The target is an SH3 domain-containing protein from Cyanophyceae (cyanobacteria), and the sequence here may be just one domain of it. The site combines strands carrying hydrophobic and acidic side chains with neighbouring loops and short helical stretches.

Target sequence: MPLAPKAANADLSDKQAAEERCVSFLPGTGSTGGFLTGRDLGSRINVRAGAGTHHLVRHQGRIGDEIDQLLDWGVAPDGSCWFKVRLTRSGIVGWVRSDFVELIPGPLDNL

Starting antibody Fv: VH: QVQLVQSGAEVKKPGASVKVSCKASGYNIALGTLHWVRQAPGQGLEWMGYIFPALGITKYNEKFRGKATMTSDTSASTAYMELSSLRSDDTAVYYCARYGEHILSFVYWGQGTTVTVSS VL: DIVMTQSPSTLSASVGDRVTITCKASQDIGKKLAWYQQKPGKAPKLLISDASKLQSGVPSRFSGSGSGTEFTLTISSLQPDDFATYFCQQKYNLPLTFGQGTKLEIK

Predicted complex (target, then binder):
């Protein structure tokens, strides 16, 4: 009885906390650039069909690949933050886990 | 842990140039942006730009385009900022800084390098 | 460029006081504002991100609020360690811009 309501409140609080963290990574404009990154310079970065590792890999990017647009964001079932991005050179669109993306705010003059 | 250690103070004459270094440890500088921020004596902070060392990509605040040149040497884990054609109003403390993980705010700062330009 | 204007420029206060520092943006920046503390001869230290999110290790007497164009930093009970200069910074657009600073001095 207290455990069930506590568990339900904890689940909602955990989801809200994950969403709040994810939103805090977002810049203030719709025009957002960035770069793919990782732990090692030789890393390949999976660009997936959806938010989460259970989604198919559409493309593998490299460290330093430029992002010209942030299209969407979402929280996967495990609580991880994912960004839907467009890669500048390839035009590939897909989902990347946030720890593999460094977002940069867009210039003011791109109004 | 991430640390940024900058080169020592410089005294220069007008017209000279100076190259400030920022040595990083606790992460690979090739993997993210490194920013430069200046603070003139008794003044506020001004963002100068960033470099993404993996590809040498730079973005400058237009105020400093042509004055500042940002470069890096990833094998030495070091970023550089060169100021050219120095004038007395280039006298300032120059900081390198890095975002925190998943934070668009500067968590990591170098200790600052004082550049003094005087006749 | 987004202009960030702080007030007051200098604030005199005593230990134990509640102090408030204001930062105004020249346009709506949502909650994309950070606060930094800087002591003489030291680099700035991040206190608050996204207008109200306290950075790890920062005492709970610090709080931030605001959205849009007007933001405040509040110290609920001033301690000796808090005498410093405070800067706001917008992270909404490039170029990143800072307020001119508020120097908090012992009365």
């Amino acid at each position: 009885m207290p455990l069930a309501p506590k568990a339900a409140n904890a689940d909602l609080s955990d989801k809200q906390a994950a969403e709040e963290r994810c939103v805090s990574f977002l810049p203030g404009t719709g025009s957002t650039g960035g770069f793919l990154t990782g732990r090692d310079l030789g890393s390949r970065i999976n660009v997936r069909a959806g938010a989460g590792t259970h989604h198919l890999v559409r493309h593998q990017g490299r460290i330093g690949d430029e992002i010209d647009q942030l299209l969407d964001w979402g929280v996967a079932p495990d609580g991880s933050c994912w960004f839907k991005v467009r890669l500048t050179r390839s035009g590939i669109v897909g989902w990347v886990r946030s720890d593999f993306v460094e977002l940069i705010p867009g210039p003011l003059d791109n109004l | 842990q991430v640390q940024l250690v900058q080169s020592g103070a410089e005294v220069k004459k007008p017209g000279a140039s100076v190259k400030v270094s920022c040595k990083a440890s606790g992460y690979n500088i090739a993997l993210g942006t490194l920013h430069w921020v200046r603070q003139a004596p008794g003044q506020g902070l001004e963002w100068m730009g960033y470099i993404f060392p993996a590809l040498g990509i730079t973005k400058y605040n237009e105020k400093f385009r042509g004055k500042a040149t940002m470069t890096s040497d990833t094998s030495a884990s070091t970023a550089y900022m060169e100021l050219s054609s120095l004038r007395s109003d280039d006298t300032a403390v120059y900081y390198c800084a890095r975002y925190g993980e998943h934070i668009l705010s500067f968590v990591y700062w170098g200790q600052g390098t004082t550049v003094t330009v005087s006749s | 460029d987004i202009v960030m204007t702080q007030s007051p420029s200098t604030l005199s206060a005593s230990v134990g006081d509640r102090v408030t520092i204001t930062c105004k943006a020249s346009q709506d920046i949502g909650k994309k504002l950070a606060w930094y503390q800087q002591k003489p001869g030291k680099a700035p230290k991040l206190l608050i991100s996204d207008a109200s999110k306290l950075q790890s290790g920062v005492p709970s007497r610090f709080s931030g609020s605001g959205s849009g164009t007007e933001f405040t930093l509040t110290i609920s009970s001033l301690q000796p360690d808090d005498f410093a200069t405070y800067f706001c910074q917008q992270k909404y657009n490039l170029p990143l811009t800072f307020g001119q600073g508020t120097k908090l001095e012992i009365k």

Every structure and binding outcome below was computed by a predictive model, and none was measured. Numbering is sequential along each chain, and binder residues are always labelled heavy or light.

### Candidate 1: heavy T33K, light L96V

Heavy T33 lay against target F35 and hydrogen-bonded to E102 through both backbone and side chain, while light L96 rested on target P105. The predicted binding verdict on the pair: far worse than the start. The model could not place this variant with confidence. Lysine may have been too long for the threonine's spot, though neither edit was tested alone.

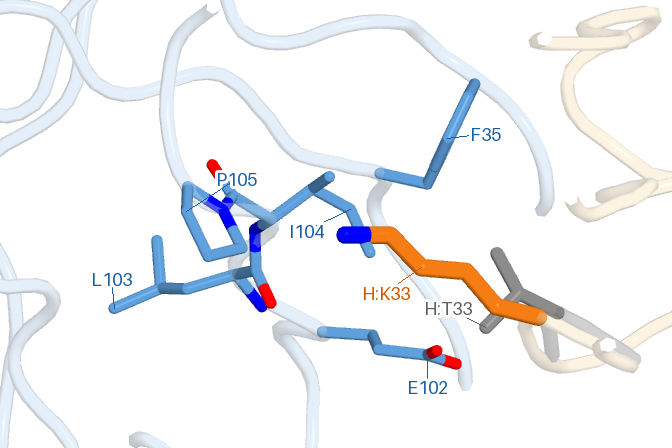
Heavy T33K laid onto the earlier pose near target F35 and E102, with the old side chain gray, the new one orange and target residues blue. Only one of the repeated predictions is pictured each time, with dashes for its possible hydrogen bonds; the description keeps to bonds found in a majority of the models.

### Candidate 2: heavy G32K

Heavy G32, in CDR-H1, only grazed target E102. By the model's reckoning, the variant was a far stronger binder than the start, and it became the best design so far. The lysine formed a salt bridge with E102, and supplying a charged partner where glycine had no side chain probably explains the gain.

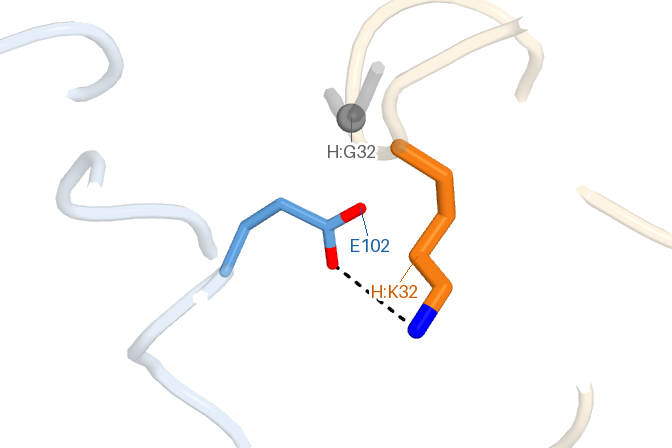
Heavy G32K beside target E102.

### Candidate 3: heavy L55F

Heavy L55, in CDR-H2, sat against target G64. The variant's predicted binding paralleled that of the best design so far, so leucine stayed. Phenylalanine reached target I63 as well, while light N93 lost contact with target P107. The larger hydrophobe apparently fitted without adding much.

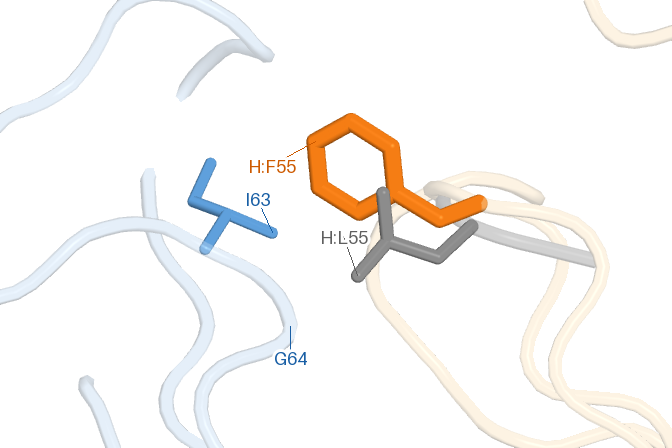
Heavy L55F with target I63 and G64.

### Candidate 4: heavy N28W, heavy L55H

Heavy N28 had no consistent partner, and heavy L55 covered target G64. The computed verdict was weaker binding, and both edits were dropped. Tryptophan merely brushed target R39, while histidine kept the G64 contact and hydrogen-bonded to the target I63 backbone. An exposed tryptophan or a more polar heavy position 55 could each have been responsible.

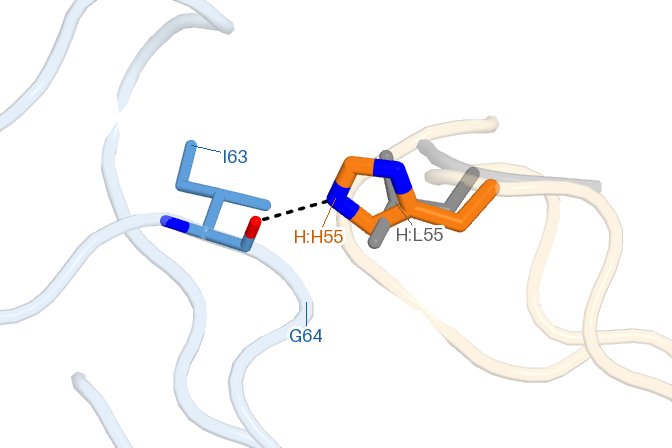
Heavy L55H with target I63 and G64.

### Candidate 5: heavy K32H

Heavy K32 held the salt bridge to target E102. The model rated the histidine variant about as good a binder as the best design so far, and lysine was retained. Histidine hydrogen-bonded to E102, and light N93 slipped off target P107. This suggests that a polar partner for the glutamate mattered more than a full positive charge.

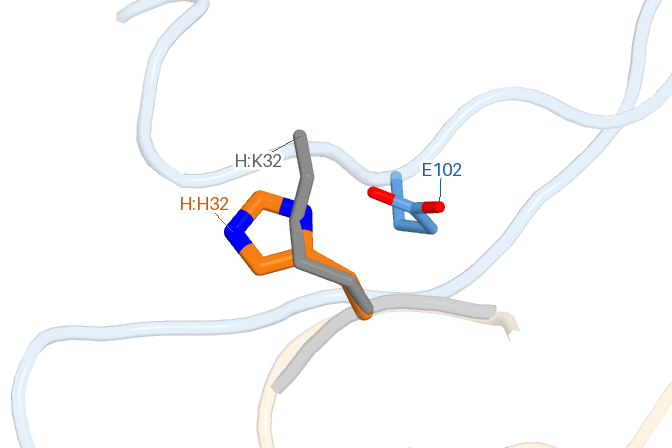
Heavy K32H next to target E102.

### Candidate 6: heavy A54L

Heavy A54 made glancing contact with target L41 and I63. In predicted binding, the variant underperformed the best design so far and was set aside. Leucine packed against both residues, but heavy A30 lost target L41 and heavy Y50 lost target F35, while contacts appeared around target S24, F25 and S98. The added bulk may have nudged the Fv into a less favorable position.

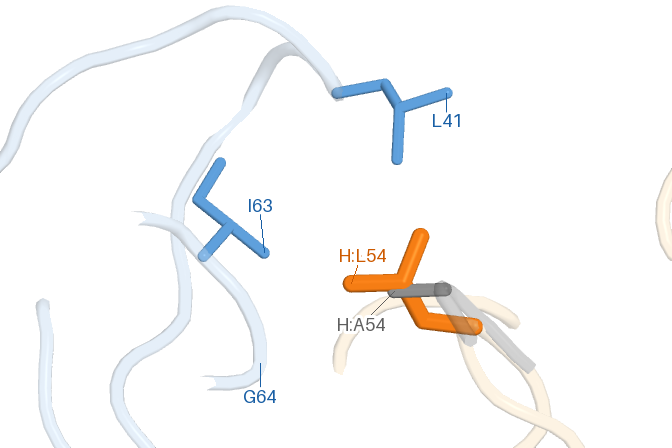
Heavy A54L near target L41, I63 and G64.

### Candidate 7: light D50H

Light D50, in CDR-L2, just reached target S24. Modelled binding held steady, and the edit was not kept. Histidine skimmed target S24 and L26, and light K32 lost its contact with target G28. Neither side chain engaged firmly, which probably made the lost negative charge unimportant.

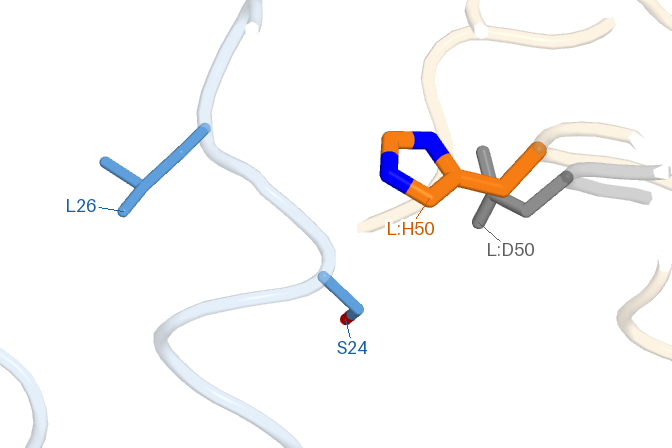
Light D50H near target S24 and L26.

### Candidate 8: heavy I57K, light K91N

Heavy I57 leaned on target F35, and light K91 lightly touched target P105. The model judged this variant a stronger binder than the best design so far, and both edits were carried forward. Heavy K57 kept the F35 contact, reached target L111 and formed a salt bridge with target E66, whereas light N91 remained marginal. Lysine can pack with its carbon chain while pairing its charged tip, making it the plausible contributor, but the edits were not separated.

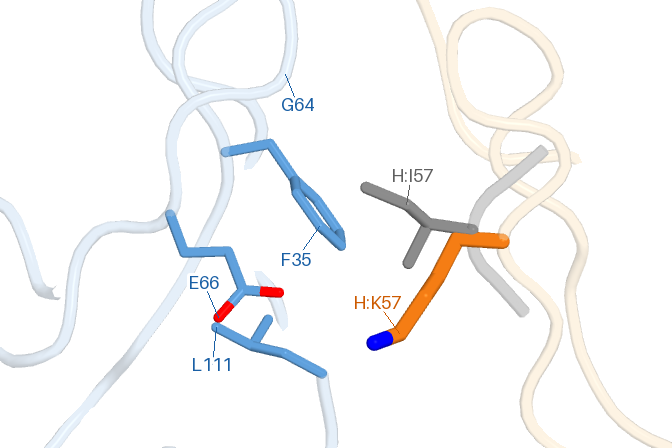
Heavy I57K among target F35, E66 and L111.

### Candidate 9: light N93T

Light N93, in CDR-L3, was now hydrogen-bonded to target N110. The variant's computed binding roughly matched that of the best design so far, which stayed unchanged. Threonine also bonded to N110, so either small polar side chain seemed adequate.

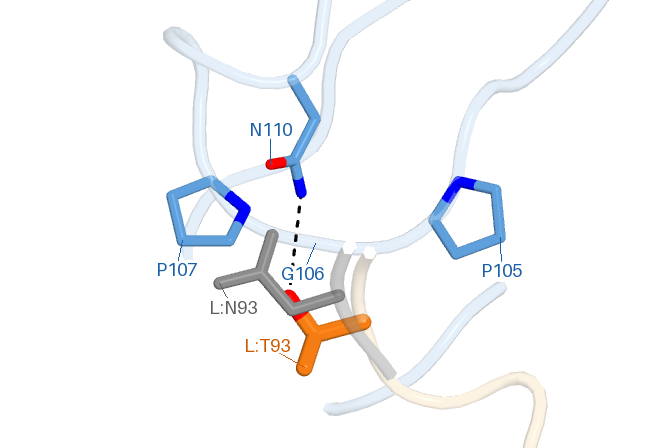
Light N93T near target P107 and N110.

### Candidate 10: light L94Y

Light L94 rested against target N110. The predicted verdict on binding: much worse, so leucine remained. Tyrosine lay on target I104 and P105 instead of N110. The ring was perhaps too large for the leucine's place, and its new contacts apparently did not compensate.

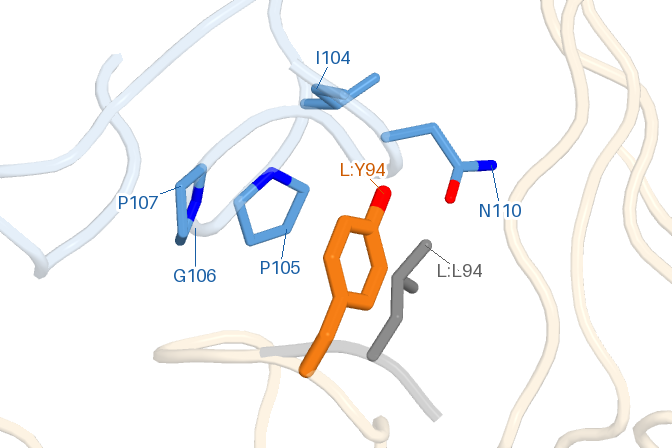
Light L94Y with target I104, P105 and N110.

### Candidate 11: heavy Y50Q, light Y92L

Heavy Y50 packed against target F35 and I104 and hydrogen-bonded to the N110 backbone. Light Y92 shared a main-chain hydrogen bond with target G106. By the model's estimate, the variant was a far weaker binder than the best design so far, and it was discarded. Glutamine retained only a faint touch on I104, whereas light L92 preserved the backbone bond and added target G28. Losing the heavy-chain tyrosine's ring and hydroxyl is the likelier cause, although a paired change cannot establish that.

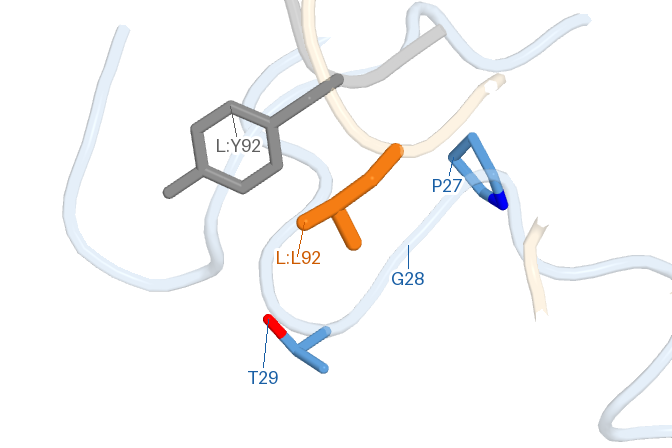
Light Y92L beside target P27, G28 and T29.

### Candidate 12: heavy F52Y, light L94I

Heavy F52 contacted target F35, and light L94 contacted target N110. Predicted binding fell short of the best design so far, and neither edit was kept. Both contacts survived, and tyrosine added target G64 and a hydrogen bond to the L36 backbone. The contacts do not explain the decline.

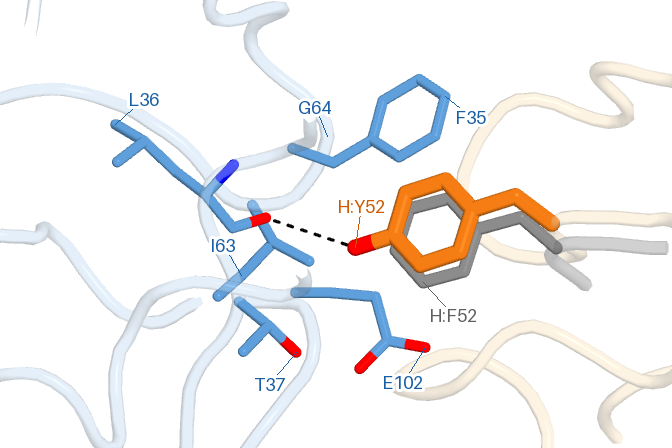
Heavy F52Y near target F35, L36 and G64.

### Candidate 13: light N91D

Light N91 sat at the fringe of target P105. The computed verdict was essentially unchanged binding, so asparagine stayed. Aspartate only grazed target P27 and P105, probably too loosely for its charge to matter.

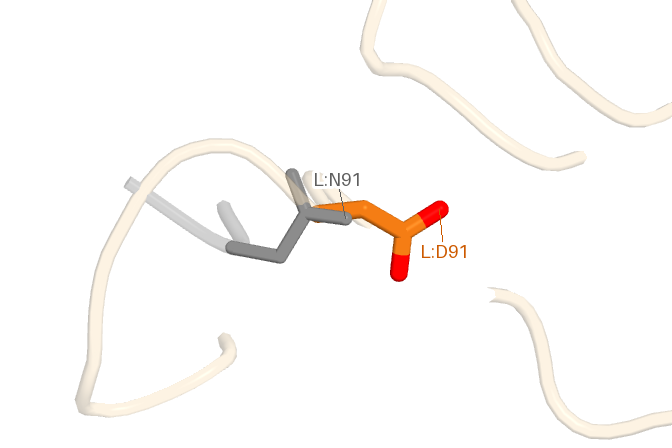
Light N91D, with no target residue close enough to be drawn.

### Candidate 14: heavy H102W

Heavy H102, in CDR-H3, lay against target F25. The model put the variant level with the best design so far, and it was not adopted. Tryptophan kept F25 and extended to target R21 and C81, so covering more surface here seemed to offer no net benefit.

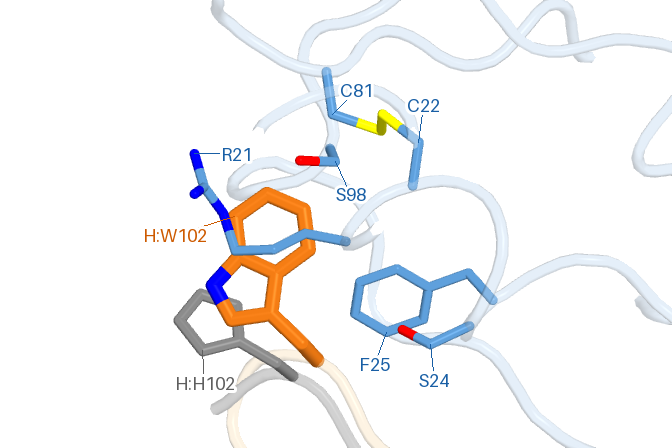
Heavy H102W among target R21, F25 and C81.

### Candidate 15: light K53N

Light K53 hydrogen-bonded to target S24. The variant's expected binding was on a par with the best design so far, and lysine was left in place. The shorter asparagine made no lasting target contact, suggesting that the bond had contributed little.

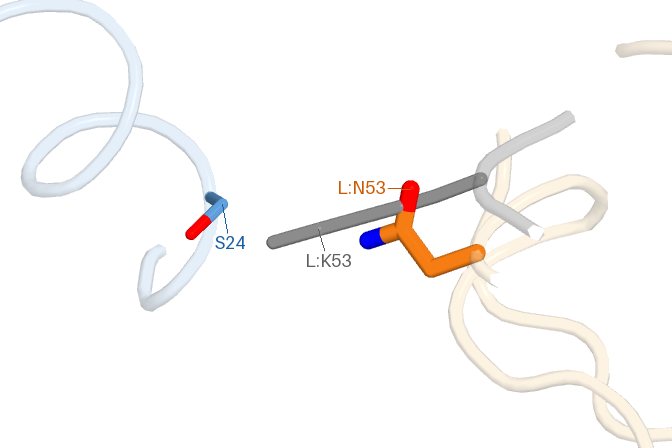
Light K53N near target S24.

### Candidate 16: heavy Y99P

Heavy Y99, at the base of CDR-H3, brushed target E102, L103 and P105. The predicted binding verdict: greatly improved, making this the new best design so far. Proline itself hardly touched E102, but its neighbours changed partners. Heavy E101 gained target F25, heavy H102 packed against and hydrogen-bonded to target S24, and heavy L104 let go of target L103. Proline restricts the backbone, so it may have favored a loop shape better suited to this helical stretch of the target.

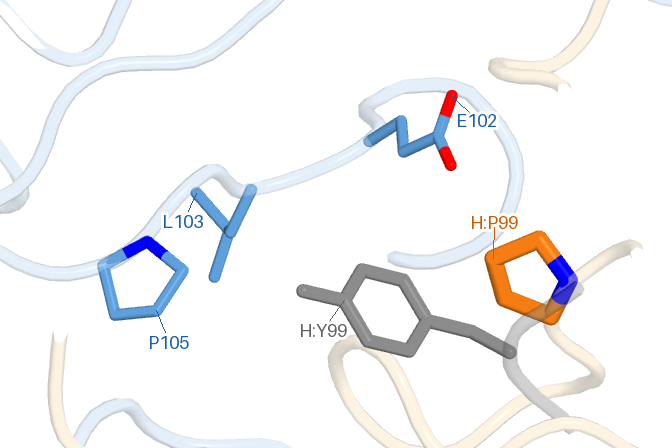
Heavy Y99P with target E102, L103 and P105.

### Candidate 17: light K32V, light L94H

Light K32 hydrogen-bonded to the backbone of target S24 and L26 and lay along P27 and G28. Light L94 still sat on target N110. As modelled, this was a much weaker binder than the best design so far, and both edits were rejected. Valine, which has no side-chain donor, kept only P27. Histidine left N110 to pack against target P105 and bond to its backbone. Heavy E101 also lost target F25, and heavy H102 its bond to S24. Either edit could have hurt, and the histidine's shift resembled that of light L94Y.

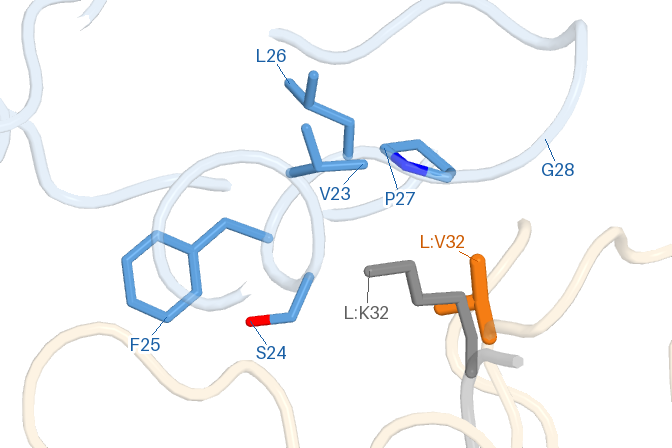
Light K32V along target S24, L26, P27 and G28.

### Candidate 18: heavy L31W

Heavy L31 nestled among target R39, D40, L41 and I63, with a backbone hydrogen bond to T37. The variant's predicted binding fell far below that of the best design so far, so leucine was kept. Tryptophan retained T37 and R39 and bonded to the target G38 backbone, but lost D40, L41 and I63. It was probably too large for the recess that leucine filled.

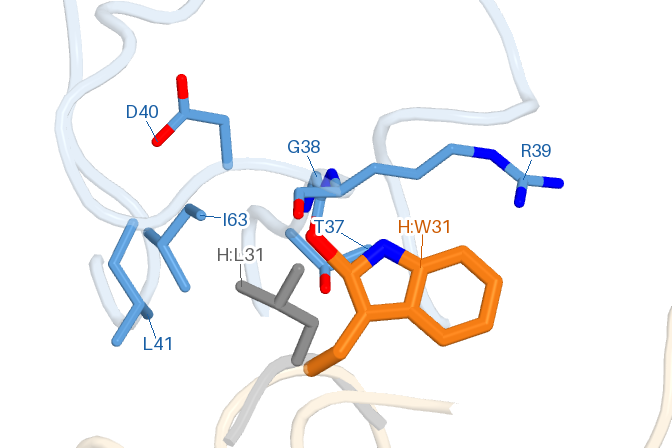
Heavy L31W with target T37, G38, R39, L41 and I63.

### The final design and what the predictions favor

The overall best was candidate 16, carrying heavy G32K, I57K and Y99P together with light K91N. It was predicted to bind far better than the start, with a confidently modelled interface.

Final sequence: VH: QVQLVQSGAEVKKPGASVKVSCKASGYNIALKTLHWVRQAPGQGLEWMGYIFPALGKTKYNEKFRGKATMTSDTSASTAYMELSSLRSDDTAVYYCARPGEHILSFVYWGQGTTVTVSS VL: DIVMTQSPSTLSASVGDRVTITCKASQDIGKKLAWYQQKPGKAPKLLISDASKLQSGVPSRFSGSGSGTEFTLTISSLQPDDFATYFCQQNYNLPLTFGQGTKLEIK

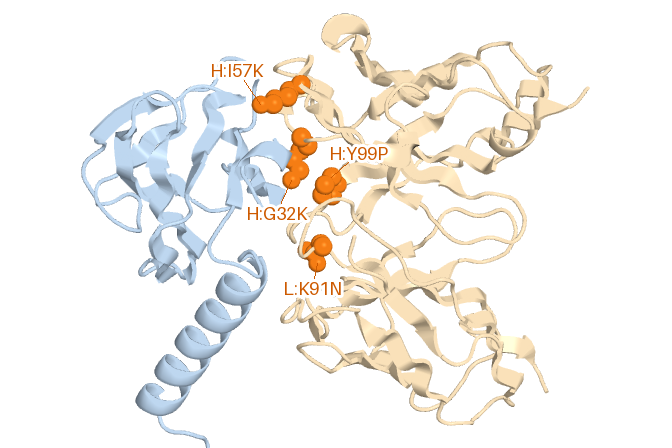
The final complex, with the target pale blue, the binder pale orange and side chains that differ from the start as orange spheres.

The predictions favor a binder that covers the target's hydrophobic strand residues and pairs with the nearby glutamates. Aromatic heavy Y50 and F52 covered target F35, with the tyrosine also reaching I104. Target E102 was served by the small, polar heavy T33 and by lysine or histidine at heavy 32. Heavy K57 paired with target E66, although its benefit was seen only alongside light K91N.

Around that core, they favor leucine at heavy 31 against target L41 and I63, leucine at light 94 against target N110, and proline at heavy 99, probably to shape CDR-H3. A long hydrogen-bond donor at light 32 also looks worth keeping for the target backbone at S24 and L26.

They disfavor extra bulk at heavy 31, heavy 54 and light 94, even when it brings new contacts. Replacing heavy T33, heavy Y50 or light K32 looks risky too, though that evidence came from paired edits. Light 50, 53, 91 and 93 and heavy 55 and 102 each tolerated a substitution with no clear change in predicted binding.